The nanobody covered a surface of the Pseudomonadaceae DUF6795 domain-containing protein built mostly from strands, with smaller contributions from loops and a helix. This surface mixed charged side chains with aromatic and aliphatic ones. All structures and binding effects described here were computed, not measured.

Target: MNRKSIFCCALLLTGLLTQGYAMAFSKTLYLFSEVEGTVLLDGKPVQGVEIEQEYHWHWKNEHRKNTVQSDAQGRFHLPAVTAKSLTAGFMPHEPVIGQRLTLRYQGKDHKGWVFTKHNYDDLGEVKNRPLKFVCELNSEPVAHPETETFGICVIQ

Starting nanobody: EVQLVESGGGVVQPGGSLRLSCAASGFIFGWSVMSWVRQAPGKGPEWVSSINDEEDIILYADSVKGRFTISRDNSKNTLYLQMNSLRPEDTALYYCARDANFGRRGRYSVSSQGTLVTVSS

Numbering runs sequentially along each chain and follows no antibody scheme. In the starting model, binder E54 formed a salt bridge with target R100, and binder D56 with both R100 and K111. Binder I57 lay against target K111, V114 and F150, and binder L59 and F102 also met F150. Binder N101 hydrogen-bonded to the backbone of target T116 and rested on F115 and E148. Binder R104 paired with target E148, while binder W31 touched target H56, H58 and V96.

## Mutant 1: I28Y+D56L

Judged against the starting design, the I28Y+D56L mutant's predicted hold on the target was far looser. Binder I28 had made no lasting contact, whereas D56 had held two salt bridges that leucine could not form. The mutant could not be placed reliably on the target. The lost charge was the likelier cause, though this pair alone could not show it.

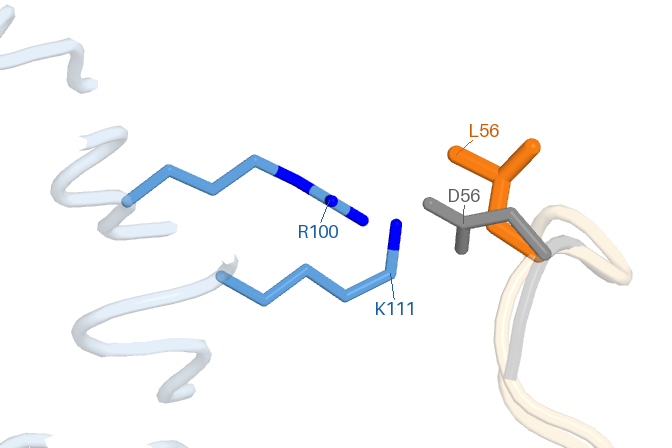
D56L near target R100 and K111, with the mutant laid onto the earlier pose, the old side chain gray, the new one orange and target residues blue. These views use one predicted model apiece and draw its polar contacts as dashes; a bond that most other predictions lack is treated as absent in the text.

## Mutant 2: D56L

With D56L alone, predicted binding was greatly diminished. Leucine resembled aspartate in shape but offered no charge to target R100 and K111, and no dependable binding arrangement emerged. This mutation was therefore enough to cause a large loss without I28Y.

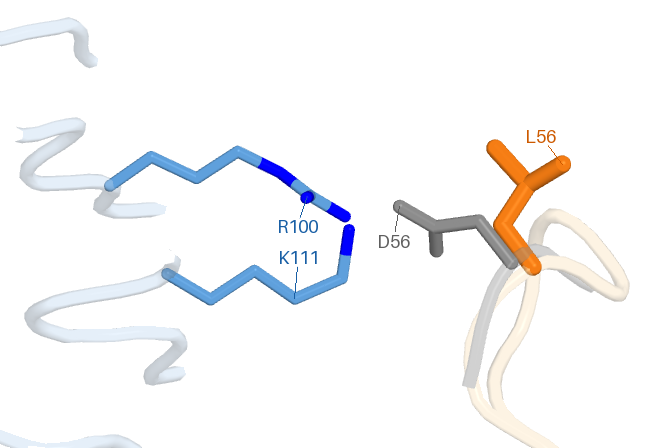
D56L beside target R100 and K111, with the mutant laid onto the earlier pose.

## Mutant 3: N52D

What N52D did, basically, was sharply reduce predicted binding. Binder N52 had only grazed target R100, and the mutant's position was uncertain. An acid near arginine might have seemed attractive, so that faint contact did not explain the result. Perhaps a third carboxylate near binder E54 and D56 disturbed their loop.

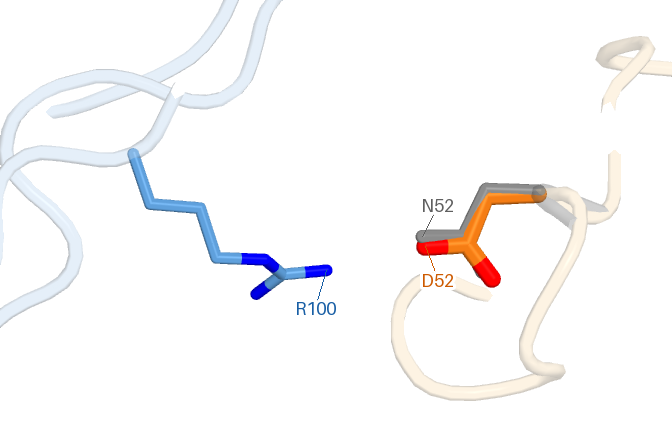
N52D near target R100, with the mutant superimposed on the earlier pose.

## Mutant 4: E54D+N101S

For E54D+N101S, binding was predicted to deteriorate severely. Both mutations shortened a contacting side chain, and no convincing complex resulted. Aspartate kept the charge of binder E54 but may have fallen short of target R100. Serine may have missed the hydrogen bond to target T116 and the packing against F115 and E148. The two effects could not be separated.

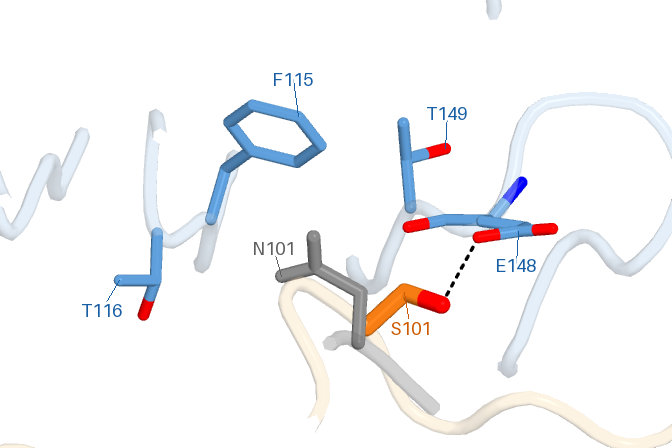
N101S with target F115, T116, E148 and T149.

## Mutant 5: D56Q

Compared with the working design, still the starting sequence, D56Q had a much looser predicted hold and no settled placement. Glutamine could form hydrogen bonds, but it was longer than aspartate and neutral. Polarity alone apparently could not replace the salt bridges to target R100 and K111.

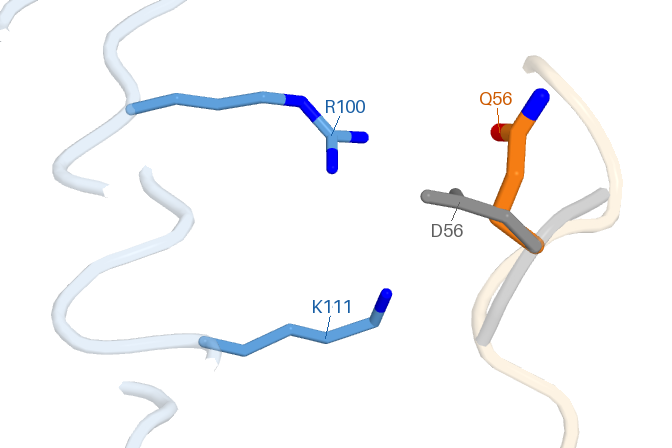
D56Q near target R100 and K111, with the mutant laid onto the earlier pose.

## Mutant 6: D56T

Mutant D56T showed greatly diminished binding in the prediction. Threonine put a short, branched, neutral side chain where the carboxylate had engaged target R100 and K111, and the complex became uncertain. Since a short polar residue also fared badly, missing charge seemed a better explanation than excess length.

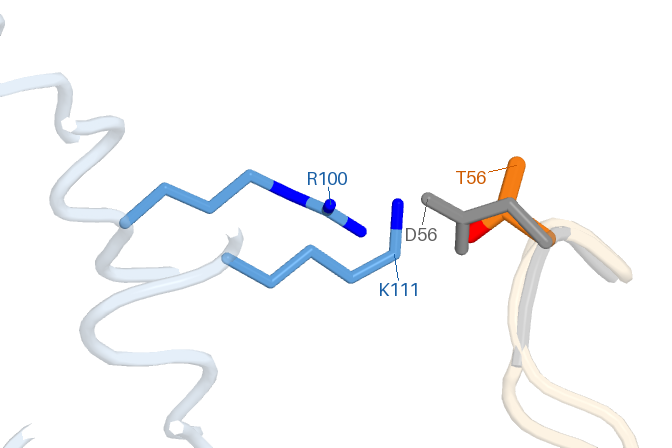
D56T beside target R100 and K111, with the mutant overlaid on the earlier pose.

## Mutant 7: I28Y

What I28Y did was boost predicted binding. Binder I28 had no persistent partner on the target, whereas the longer tyrosine just brushed target E94, in a loop. So light a contact hardly explained the gain, and an effect on the binder's own loop was also possible. This mutant became the working design.

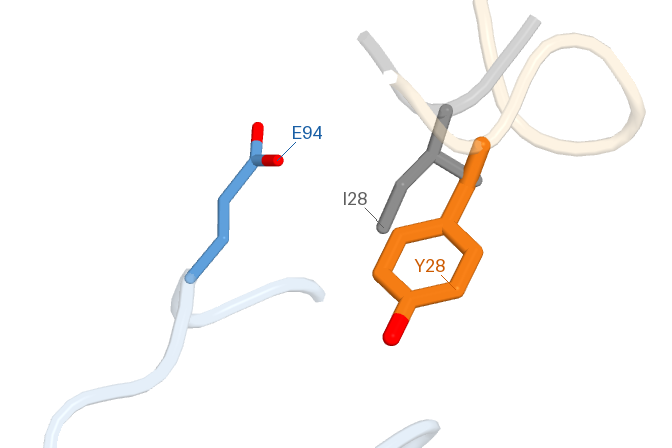
I28Y near target E94.

## Mutant 8: D56Y

With D56Y added to the new working design, modelled binding deteriorated steeply. A bulky, neutral ring replaced the charged partner of target R100 and K111, leaving no trustworthy fit. Aromatic rings can associate with arginine and lysine, but that seemed no substitute for the salt bridges here.

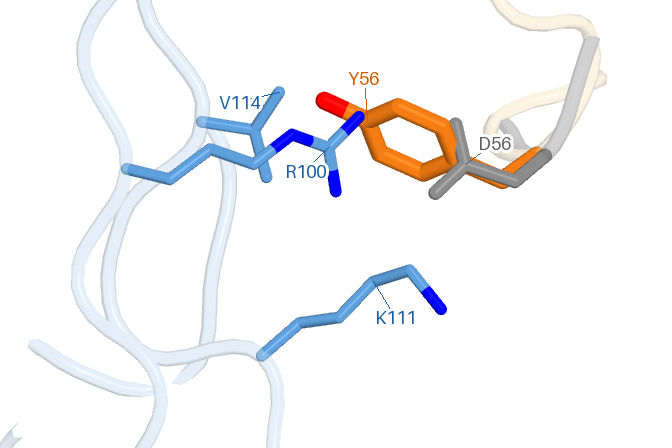
D56Y with target R100, K111 and V114, with the mutant laid onto the earlier pose.

## Mutant 9: I57S

Judged against the working design, the computed hold of I57S was far looser. Binder I57 had nestled against target K111, V114 and F150, whereas the serine mutant found no reliable position. Small, polar serine presumably could not cover the nonpolar surface of the valine, the phenylalanine and the lysine's hydrocarbon stem.

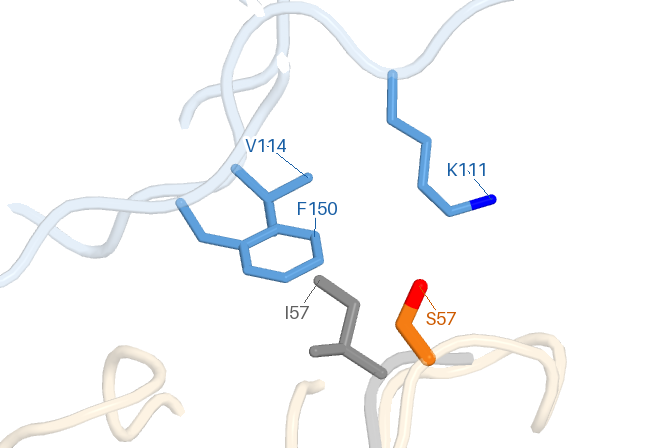
I57S with target K111, V114 and F150.

## Mutant 10: D56S+R98N

In mutant D56S+R98N, expected binding was heavily diminished. In the working design, binder D56 had paired with target R100 and K111, and binder R98 with target E94. Both replacements were neutral, and the binding geometry became unclear. The earlier mutants suggested that losing D56 could suffice, so the cost of R98N remained unknown.

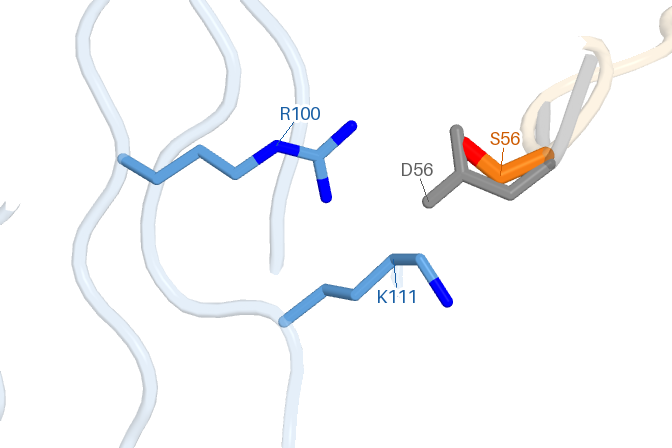
D56S near target R100 and K111, with the mutant superimposed on the earlier pose.

## Mutant 11: N101G

The effect of N101G was to reduce predicted binding drastically. Binder N101 had contacted target F115 and E148 and hydrogen-bonded to the T116 backbone, but the mutant could not be docked with confidence. Glycine had no side chain to offer these strand residues and may also have made the binder's loop too flexible.

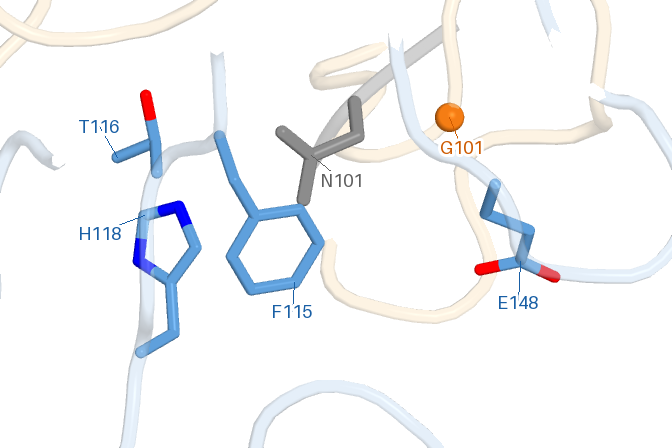
N101G with target F115, T116, H118 and E148.

## Mutant 12: D56W

For D56W, binding was expected to deteriorate greatly. Tryptophan offered ample surface but could not form the salt bridges to target R100 and K111, and no well-defined complex emerged. Neutral replacements from small to very large had now behaved alike, which again pointed to charge.

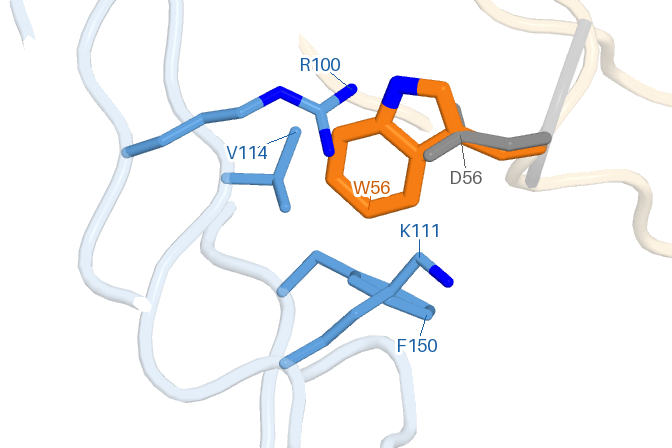
D56W with target R100, K111, V114 and F150, with the mutant overlaid on the earlier pose.

## Mutant 13: E54I+D56R

Relative to the working design, E54I+D56R had a far looser modelled hold. The salt bridges from both positions disappeared, and the binder sat differently, with its I54 against target K111, V114 and F150 and its R56 against F150. Removing two acids and adding a positive charge probably made this loop a poor match for target R100 and K111. The new packing did not compensate.

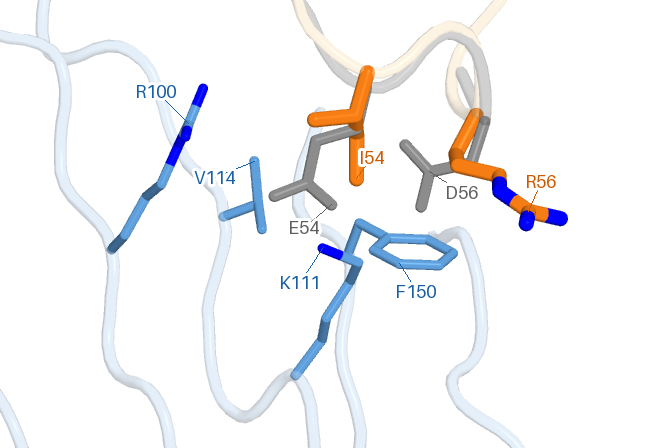
E54I+D56R with target R100, K111, V114 and F150, with the old binder laid onto the new pose.

## Mutant 14: S32Y+E54Q

Mutant S32Y+E54Q showed enhanced predicted binding. Binder S32 had lacked a steady partner, but Y32 hydrogen-bonded to target E94 and leaned on H118, a pair well suited to a ring bearing a hydroxyl. Binder Q54 kept hold of target R100 through a hydrogen bond in place of the salt bridge. Elsewhere, binder A100 gained contact with target H118, and binder R98 lost its salt bridge to target E94.

The tyrosine's contacts were a plausible source of the gain, but neither mutation was tested alone. Both joined I28Y in the working design.

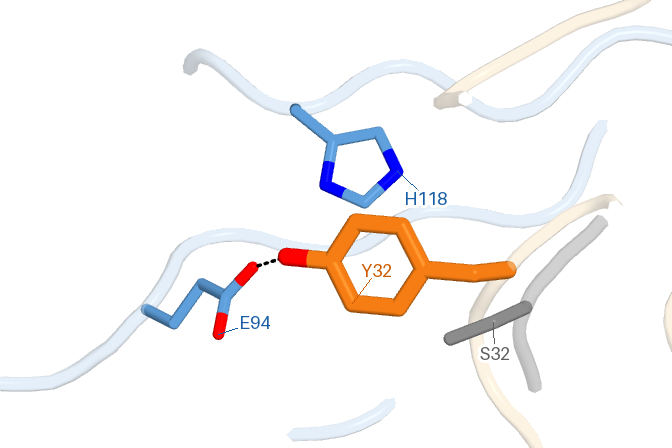
S32Y with target E94 and H118.

## Mutant 15: Y32H+D56Y

What Y32H+D56Y did was strongly reduce computed binding. The binder shifted, and its residue 32 left target E94 and H118 for H58. Binder Y56 hydrogen-bonded to the backbone of target V114 and E148 and lay against V114 and F150, but the salt bridges to R100 and K111 were gone. D56Y had already been costly alone, so the histidine's share was unclear.

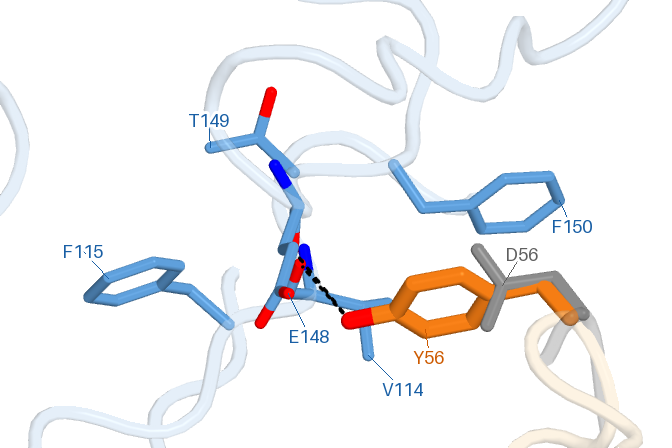
D56Y with target V114, F115, E148, T149 and F150, with the old binder laid onto the new pose.

## Mutant 16: Y28I

For Y28I, binding was predicted to improve. In this background neither tyrosine nor isoleucine at binder position 28 touched the target consistently, so contacts did not explain the gain. Because the opposite mutation had helped earlier, the preference apparently depended on the residues at 32 and 54. The working design returned to I28 and kept S32Y+E54Q.

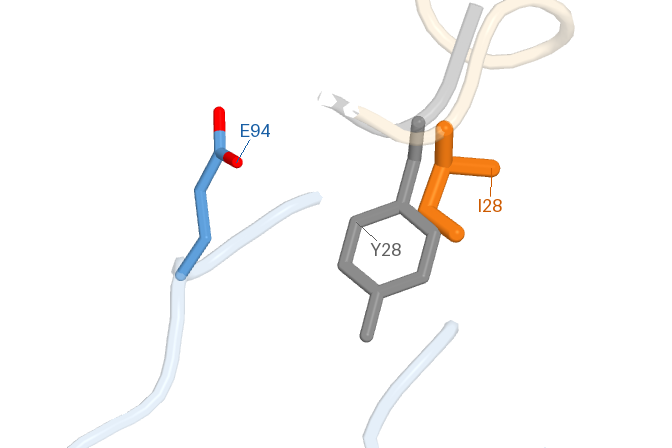
Y28I with target E94.

## Mutant 17: Y32H+I57D

Judged against that working design, the predicted hold of Y32H+I57D was much looser, with no credible placement. The shorter histidine may not have spanned target E94 and H118 as tyrosine had. Aspartate put a charge where isoleucine had covered target V114 and F150, a likely penalty even with K111 nearby. Either mutation, or both, could have been responsible.

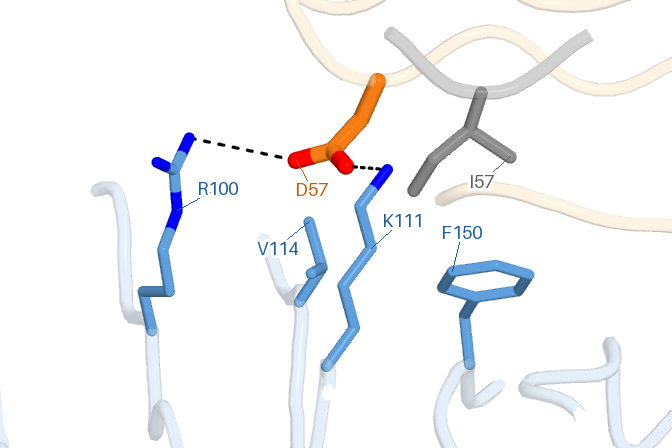
I57D with target R100, K111, V114 and F150.

## What the predictions favored

The best design overall came from mutant 16. It differed from the start only by S32Y+E54Q, and it had far better predicted binding and a confidently modelled interface.

Final nanobody: EVQLVESGGGVVQPGGSLRLSCAASGFIFGWYVMSWVRQAPGKGPEWVSSINDQEDIILYADSVKGRFTISRDNSKNTLYLQMNSLRPEDTALYYCARDANFGRRGRYSVSSQGTLVTVSS

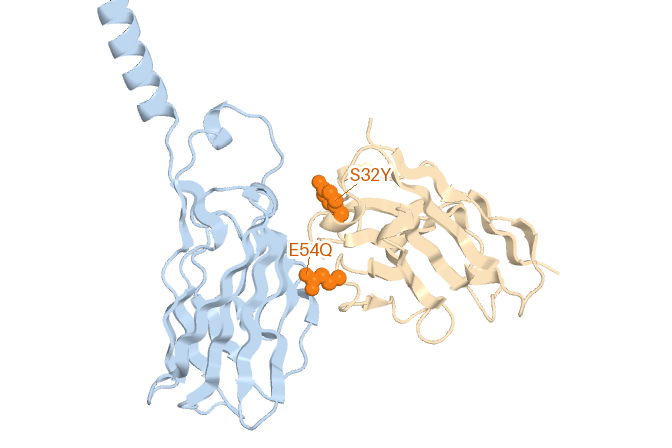
The final complex, with the target pale blue, the binder pale orange and the side chains that differ from the start as orange spheres.

Most consistently, the predictions favored aspartate at binder position 56, facing target R100 and K111. They also favored a hydrophobic isoleucine at 57, against target V114 and F150, and asparagine at 101, bonded to the target T116 backbone. Tyrosine at 32, spanning target E94 and H118, was favored together with glutamine at 54, so a neutral hydrogen-bonding partner for R100 sufficed at 54 in that combination. The choice at 28 depended on context.

Other binder residues supported the final interface but were never varied: W31 against target H58, E94 and V96, L59 and F102 against F150, A100 against H118, and R107, which had replaced R104 as the salt-bridge partner of target E148.

The predictions argued against giving up the negative charge at binder position 56, adding an acid at 52, making 57 small and polar, or removing the side chain at 101.